Client: The target is a YebC-like protein from leotiomyceta, with this sequence: MKVYGADPNNNSRLAAILATAKKAGFPKASMEAAVARGQGRSATGAALENLTLEVILPPGIGIVVDIETDNKAATLPDLRHLIKVKGGTVTPTAYLFQRKGRVAFEKDERNLGEDEVLEQAIEAGAEDVETDEDGNIVVWTDPSMISAMANSLQQGLDLKVLSSDIIWDANKDTNLALNDDTEAKSLQELVNVLRENSNVQAIYTNATQGNVSDEVWAEVDVD

The starting minibinder has this sequence: SRRRGKKRRRELVRRLKRFTIIFLDLQAYAFVKAVTSSDGDEKRRMIRAMIEMTASYIELARPILGAIAEVDRALARARARRRQ

Backbone model:
């Protein structure tokens, strides 16, 4: 079982469940299979795969879809069909983005800012530090360093990890400002049907609001 | 903030799903043994295990559900501010 976040109570409660099962005489293989399934690994020997679908949607909106599946033979055709039905085309778009590690830390009573965090973050390998709209500290790093970064700041500054992700960050120089609400609603429709598939983990785009109303833009549920 | 709230919500739901899958798999094993075993001691151990694991699962799930509820309240507040 992967340890997540800074909440040791969640880890101790899971350990209690497993200890109860062990004490009752559950076979080790059964407990290991349950843990693997909970981590997203198939107990039948089929491994979960991380896949990427790259999509263009008129009038040139770049999209990258992160997928996790143990059955790509069913998942990929289903998603490709939805993309086609909604007017998209599966074609390379990854060049419009950069993969980055993103670690967010919850603001706390100390209200630490970028400056207070910067020295330790840089020492741990951070490429950038910023503050989001809600006051949380966001650290950008190489995708391979997200666990090390999270641990370093948690241990060194007692910050609570809010999230850690590998993301596709759109290159600013190729962002596409949308022309009107119609383009945004087309994007919204595709995003919504993709998210109905439980194998879809994240959807990234180089689209920006442009001339889209605030009401419509707020409904475009991209990462 | 609305997109971040939705993303946070999905992450919490995924976490809860992972723990629920583990719990339900173990419960199914215990239930089958409690019903089918010819060993009375084993049946009693399995029933006790089901009860104890359920209590532990509730304590694990409750804070996650609370966090989801907080995110839902934050999303509702953000929607109300946009209408002003």
């Amino acid at each position: 079982m992967k340890v997540y976040g800074a909440d040791p109570n969640n880890n101790s409660r899971l350990a209690a469940i497993l200890a109860t099962a062990k004490k009752a005489g559950f076979p080790k293989a059964s407990m290991e299979a349950a843990v693997a399934r909970g981590q997203g690994r198939s107990a039948t020997g089929a491994a979960l795969e991380n896949l990427t679908l790259e999509v263009i949607l008129p009038p040139g909106i770049g999209i990258v879809v992160d997928i996790e599946t143990d059955n790509k033979a069913a998942t990929l055709p289903d998603l490709r069909h939805l993309i086609k039905v909604k007017g998209g085309t599966v074609t390379p778009t990854a060049y419009l983005f950069q993969r980055k590690g993103r670690v967010a830390f919850e603001k706390d009573e100390r209200n630490l800012g970028e400056d207070e965090v910067l020295e330790q973050a840089i020492e741990a390998g951070a490429e950038d530090v910023e503050t989001d709209e809600d006051g949380n500290i966001v650290v950008w790093t190489d995708p391979s360093m997200i666990s090390a970064m999270a641990n370093s700041l948690q241990q060194g500054l007692d910050l609570k990890v809010l999230s850690s992700d590998i993301i596709w960050d759109a290159n600013k120089d190729t962002n596409l400002a949308l022309n009107d609400d119609t383009e945004a609603k087309s994007l919204q429709e595709l995003v919504n049907v993709l998210r109905e598939n439980s194998n879809v983990q994240a959807i990234y785009t180089n689209a920006t609001q442009g001339n889209v109303s605030d009401e419509v833009w707020a409904e475009v549920d991209v990462d | 903030s609305r997109r971040r709230g939705k993303k946070r919500r999905r992450e919490l739901v995924r976490r809860l799903k992972r723990f629920t899958i583990i719990f339900l798999d173990l419960q199914a094993y215990a239930f089958v043994k409690a019903v089918t075993s010819s060993d009375g001691d084993e049946k009693r151990r399995m029933i006790r295990a089901m009860i104890e694991m359920t209590a532990s699962y509730i304590e694990l799930a409750r804070p996650i559900l609370g966090a989801i509820a907080e995110v839902d309240r934050a999303l509702a507040r953000a929607r109300a501010r946009r209408r002003q």

Consultant: Every structure and effect I describe rests on a model's prediction of the interface, not on measurement.

Client: What does M46K do to the starting binder?

Consultant: It makes it less likely to bind, by the model. Met46, on the binder's second helix, rests against target Phe26. Lysine keeps that contact and adds a hydrogen bond to the backbone of target Ala24, against which binder Arg45 now also packs. Those gains probably fail to repay the cost of putting a charge beside an aromatic ring. The starting sequence remains the template, meaning the best design so far, on which each replacement is made.

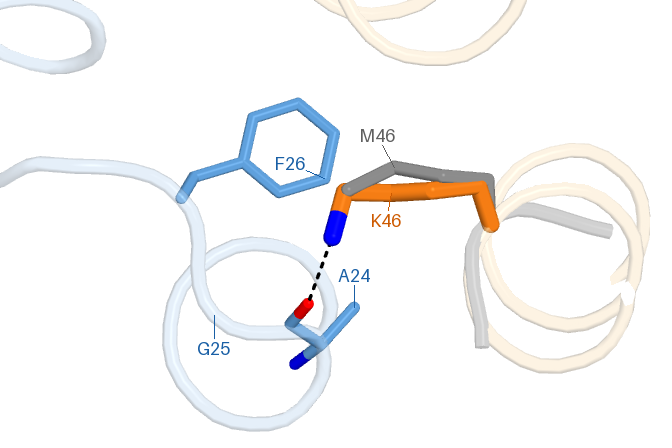
M46K beside target Ala24, Gly25 and Phe26, with the old side chain in gray, the new one in orange and target residues in blue. Throughout, dashed lines are the polar contacts of just the one model drawn; the discussion ignores those that don't recur across predictions.

Client: What about L26S?

Consultant: That design is far less likely to bind, by the model, so Leu26 stays. From the binder's first helix, the leucine nestles among target Ala21, Phe26, Met31 and Ala34. With serine, the model cannot place the binder reliably, so there are no new contacts to describe. I infer that a small polar side chain leaves this hydrophobic pocket unfilled.

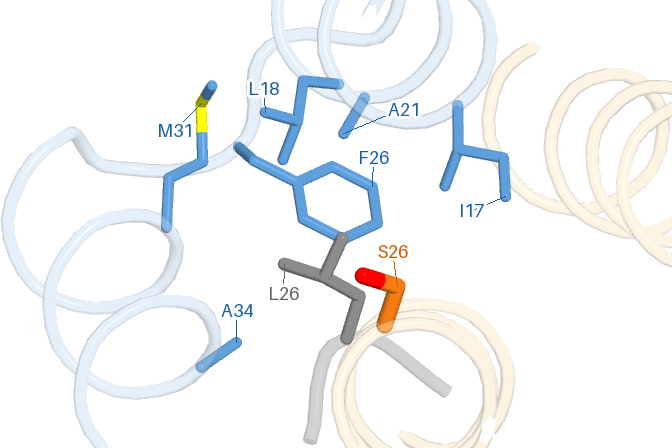
L26S with target Ile17, Leu18, Ala21, Phe26, Met31 and Ala34.

Client: How does S56L fare?

Consultant: The predicted chance of binding is about the same. Ser56, on the binder's second helix, already touches target Ile17. Leucine reaches target Ala16 as well, and binder Glu59 gains a salt bridge to target Arg13. The added contacts bring no clear benefit, and the template keeps serine.

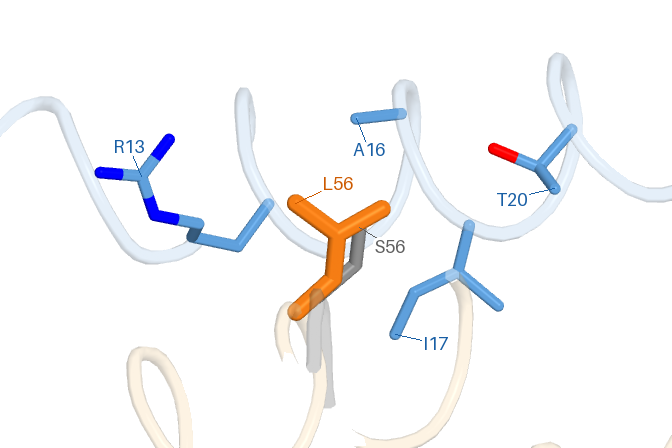
S56L with target Arg13, Ala16, Ile17 and Thr20.

Client: And R2V?

Consultant: By the model, this design is more likely to bind, and it becomes the template. Arg2, at the start of the binder's first helix, forms a salt bridge with target Glu219, whereas valine lies against target Ala218. Glu219 finds other partners: binder Lys6 hydrogen-bonds to its backbone and binder Arg79 pairs with its charge, although binder Arg10 loses its bridge to target Asp223. A compact nonpolar side chain may suit the alanine while leaving the glutamate to others.

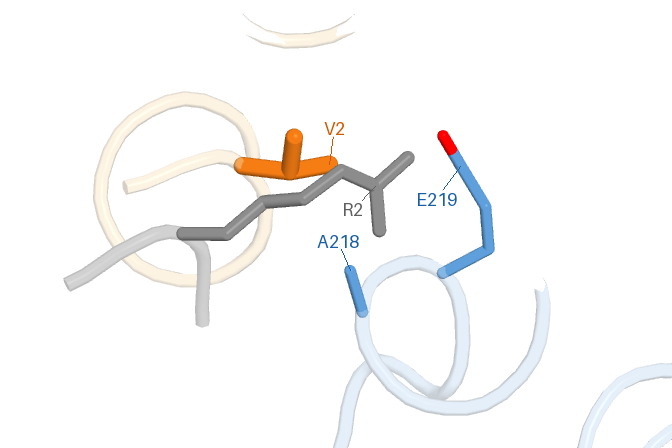
R2V with target Ala218 and Glu219.

Client: What happens with R82L?

Consultant: Binding becomes more likely, by the model, so Leu82 joins Val2 in the template. Near the end of the binder's second helix, Arg82 lies against target Ala218. Leucine settles against target Glu215 instead, and binder Val2 gains contact with target Glu219. Although this target helix is acidic, the arginine makes no salt bridge there, so nonpolar packing may be a better use of the position.

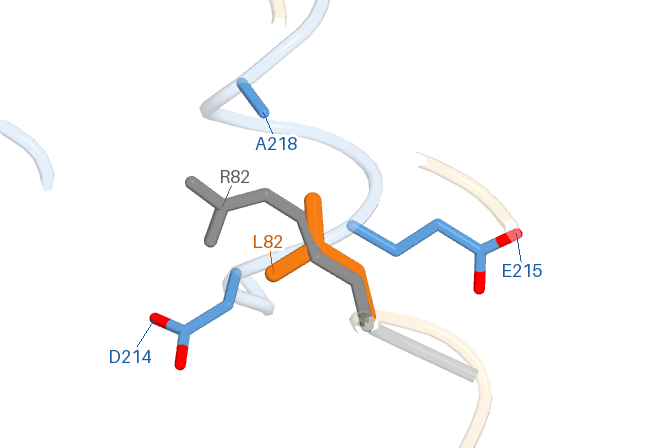
R82L with target Asp214, Glu215 and Ala218.

Client: What about its neighbor, with R83N?

Consultant: The model finds it about as likely to bind as the template, which keeps Arg83. The arginine only grazes target Glu215, while asparagine sits more closely against it. Elsewhere, binder Arg4 loses its salt bridge to target Asp134. These changes may offset each other, or neither may matter much.

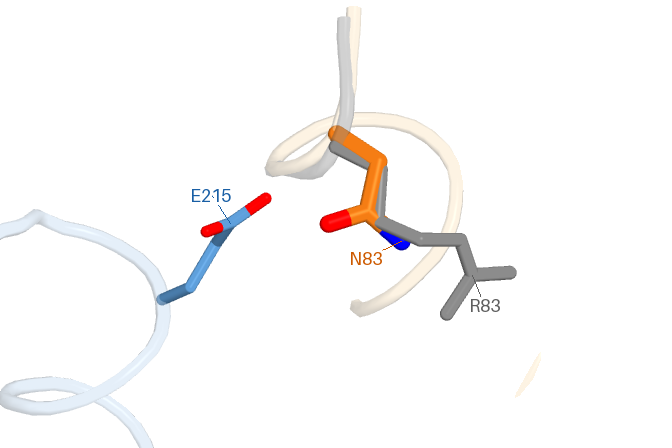
R83N beside target Glu215, with the old binder laid onto the new pose.

Client: How does R4S compare?

Consultant: It leaves the predicted likelihood of binding essentially unchanged, and Arg4 stays. On the binder's first helix, that arginine packs against target Glu133 and Asp134 and forms salt bridges with both. Serine only brushes Asp134, while binder Ser1 picks up a hydrogen bond to Glu133. The bridges appear dispensable, perhaps because water competes well for such charged groups.

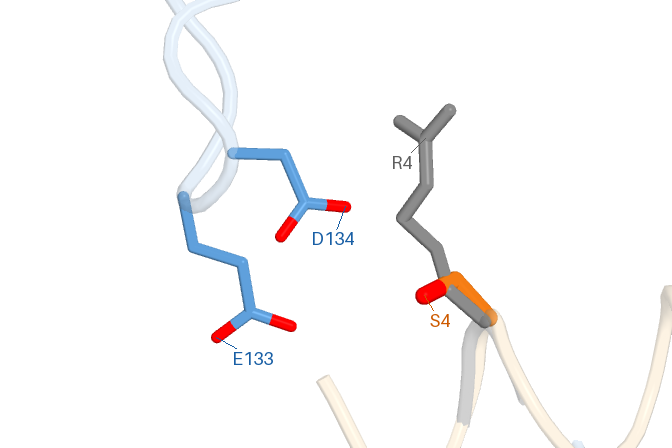
R4S with target Glu133 and Asp134.

Client: What does F19Y do?

Consultant: The design is neither more nor less likely to bind, by the model, and the template stands. Phe19, on the binder's first helix, contacts target Asn10 and Leu14. Tyrosine keeps only the Leu14 contact, and its hydroxyl finds no hydrogen-bond partner on the target.

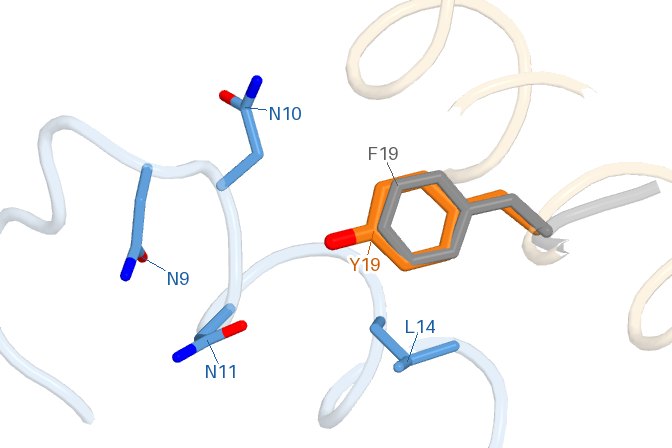
F19Y with target Asn9, Asn10, Asn11 and Leu14.

Client: And I22R?

Consultant: Binding is far less likely, by the model, so the template keeps Ile22. This first-helix isoleucine fits among target Leu14, Ala34, Val35 and Gly38, and arginine retains only Ala34. Farther away, binder Arg3 shifts its packing from target Trp217 to Val222, and binder Phe19 loses target Asn10. A long, charged side chain probably cannot fit this snug nonpolar site.

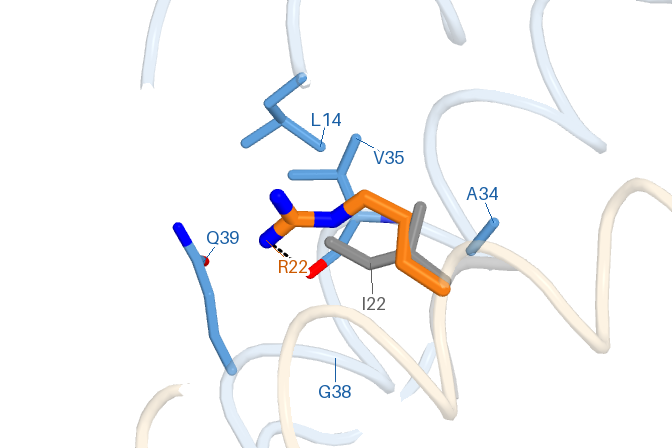
I22R with target Leu14, Ala34, Val35, Gly38 and Gln39.

Client: What comes of D25S?

Consultant: The model sees about the same chance of binding, and Asp25 stays. On the binder's first helix, it touches target Ala34 and forms a salt bridge with target Arg37. Serine keeps the Ala34 contact and hydrogen-bonds to Arg37, while binder Ile22 loses touch with target Gly38. A negative charge does not seem necessary here.

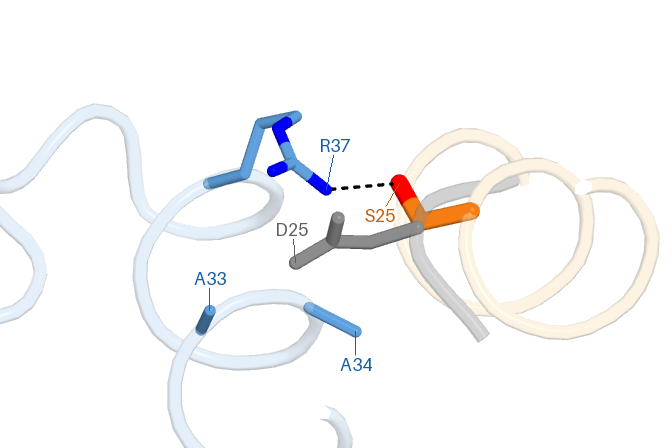
D25S with target Ala33, Ala34 and Arg37.

Client: How about K6R?

Consultant: It is about as likely to bind as the template, by the model, and is not carried forward. Lys6, on the binder's first helix, engages both the backbone and the charge of target Glu219 and rests on target Asp221. Arginine forms salt bridges with both and trades the backbone hydrogen bond for a bond to target Asn192. Binder Arg15 also pairs with target Asp7, but binder Val2 and Ile22 lose contact with target Glu219 and Gly38, respectively. Either positive side chain seems to suit this acidic patch.

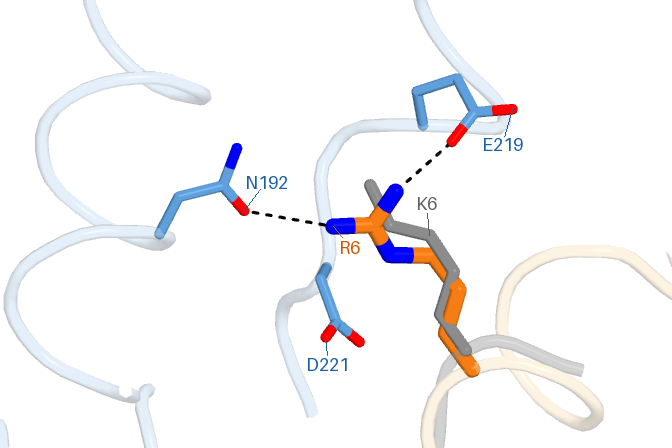
K6R with target Asn192, Glu219 and Asp221.

Client: What does F19D do?

Consultant: The model makes this design more likely to bind, and Asp19 enters the template. Where phenylalanine lies against target Asn10 and Leu14, aspartate hardly reaches Leu14. The gains come elsewhere: binder Arg14 hydrogen-bonds to the backbone of target Val200, binder Leu26 contacts target Ala21, and binder Leu60 contacts target Leu14. Since tyrosine behaves like phenylalanine, removing the bulky ring may let the helices settle better. These designs do not separate the effect of size from that of charge.

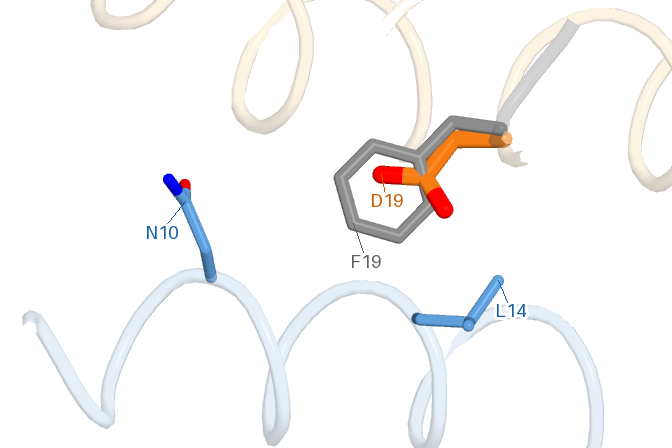
F19D with target Asn10 and Leu14.

Client: What about D25S on this template?

Consultant: Again the predicted chance of binding hardly moves, and Asp25 is retained. Serine still touches target Ala34, but this time no hydrogen bond replaces the salt bridge to target Arg37. Binder Arg4 also stops packing against target Glu133. This adds to the case that the link to Arg37 contributes little.

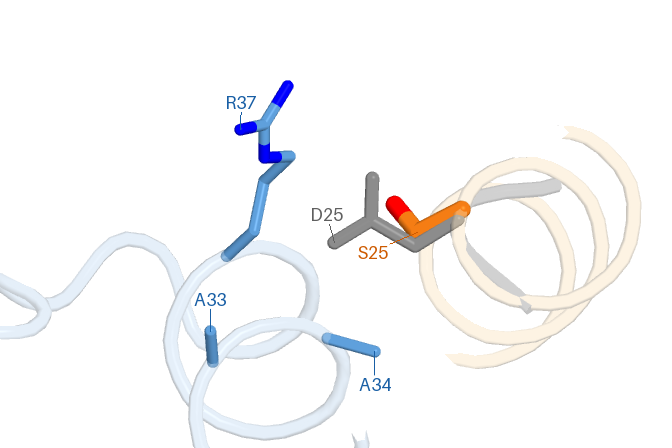
D25S with target Ala33, Ala34 and Arg37.

Client: And E59K?

Consultant: By the model, binding is about as likely as before, so the template is unchanged. Glu59, on the binder's second helix, just skims target Arg13. Lys59 hydrogen-bonds to that arginine through its own backbone, while binder Arg14 loses its bond to target Val200. Tolerance of a reversed charge suggests that charge pairing matters little here.

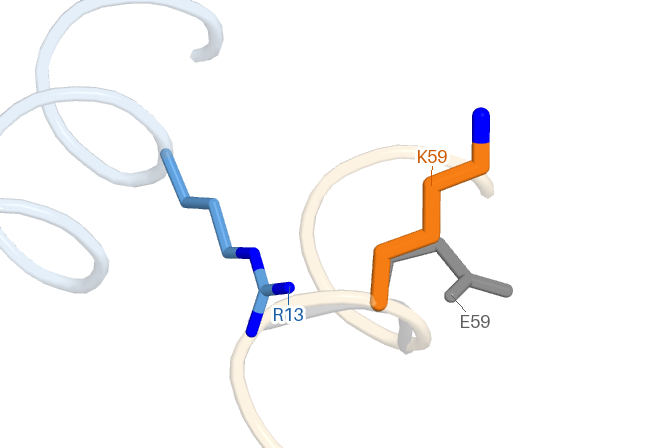
E59K beside target Arg13.

Client: How does S1N fare?

Consultant: It makes no real difference to the modelled likelihood of binding, and Ser1 stays. At the binder's tip, just before the first helix, serine and asparagine alike make only glancing contact with target Glu133.

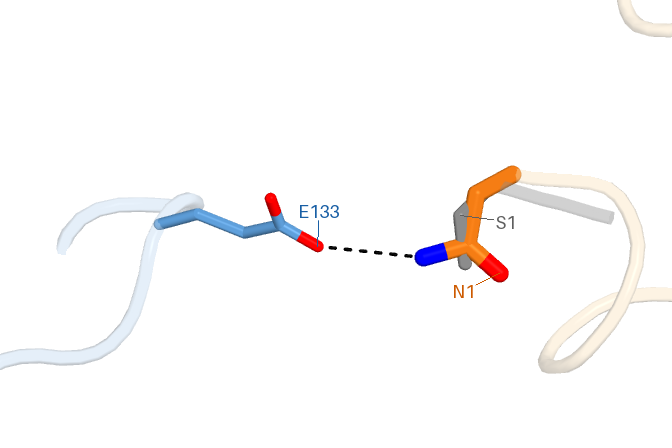
S1N beside target Glu133.

Client: What happens with E11Q?

Consultant: This design and the template are about equally likely to bind, by the model, so Glu11 remains. On the binder's first helix, it lies against target Met1. Glutamine has no consistent contact with the target, while binder Ser1 gains a hydrogen bond to target Glu133. The Met1 contact seems easy to give up.

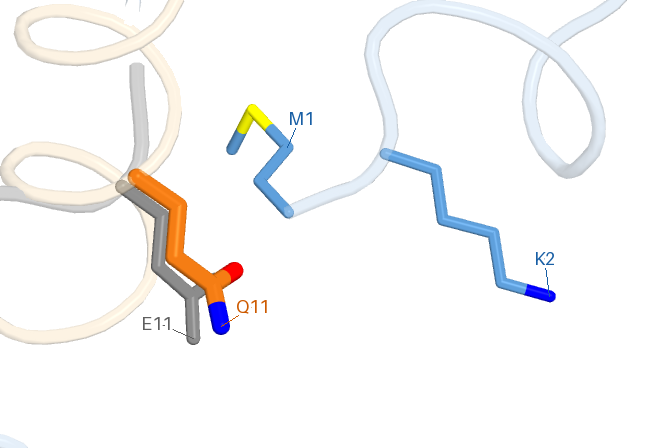
E11Q with target Met1 and Lys2.

Client: What about E59Q?

Consultant: Predicted binding is no more or less likely, and the template keeps Glu59. Glutamine, like glutamate, scarcely meets target Arg13. Negative, positive and neutral side chains all fare alike, as one might expect at the rim of an interface.

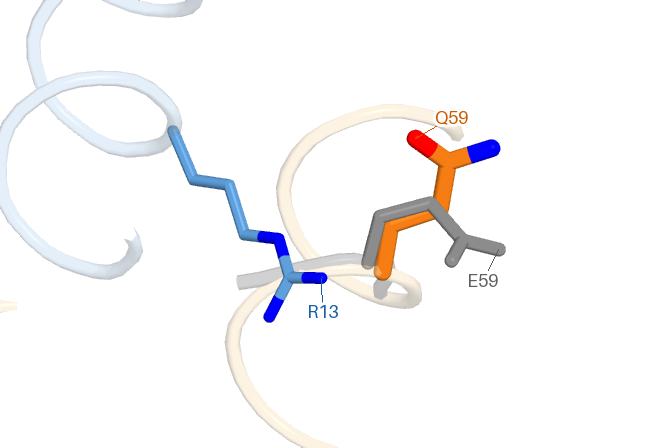
E59Q beside target Arg13.

Client: Which design ranks highest overall?

Consultant: The one carrying R2V+F19D+R82L, which by the model is far more likely to bind than the starting binder and has a confidently predicted interface. Its sequence is: SVRRGKKRRRELVRRLKRDTIIFLDLQAYAFVKAVTSSDGDEKRRMIRAMIEMTASYIELARPILGAIAEVDRALARARARLRQ

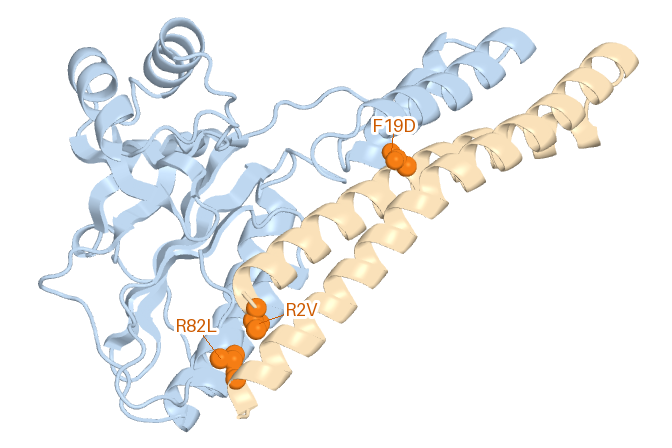
The whole final complex, with the target in pale blue, the binder in pale orange and the side chains that differ from the start as orange spheres.

Client: What does this target want from a binder?

Consultant: Above all, the predictions favor hydrophobic side chains at binder positions 22 and 26: isoleucine against target Leu14, Ala34, Val35 and Gly38, and leucine against target Ala21, Phe26, Met31 and Ala34. Methionine is favored over lysine at binder position 46, beside target Phe26. Binder Tyr29, Ala30, Met53 and Leu60 extend this nonpolar face, though no replacement tests them.

At the target's acidic C-terminal end, the predictions favor valine at binder position 2 and leucine at 82, with lysine or arginine at 6 pairing with nearby charges. At binder position 19 they favor aspartate over an aromatic ring. Binder positions 1, 4, 11, 25, 56, 59 and 83 tolerate the replacements tried, so a contact gained or lost there is a poor guide on its own.

The choices to avoid, by the model, are a long, charged side chain at binder position 22, a small polar one at 26 and, less severely, lysine at 46.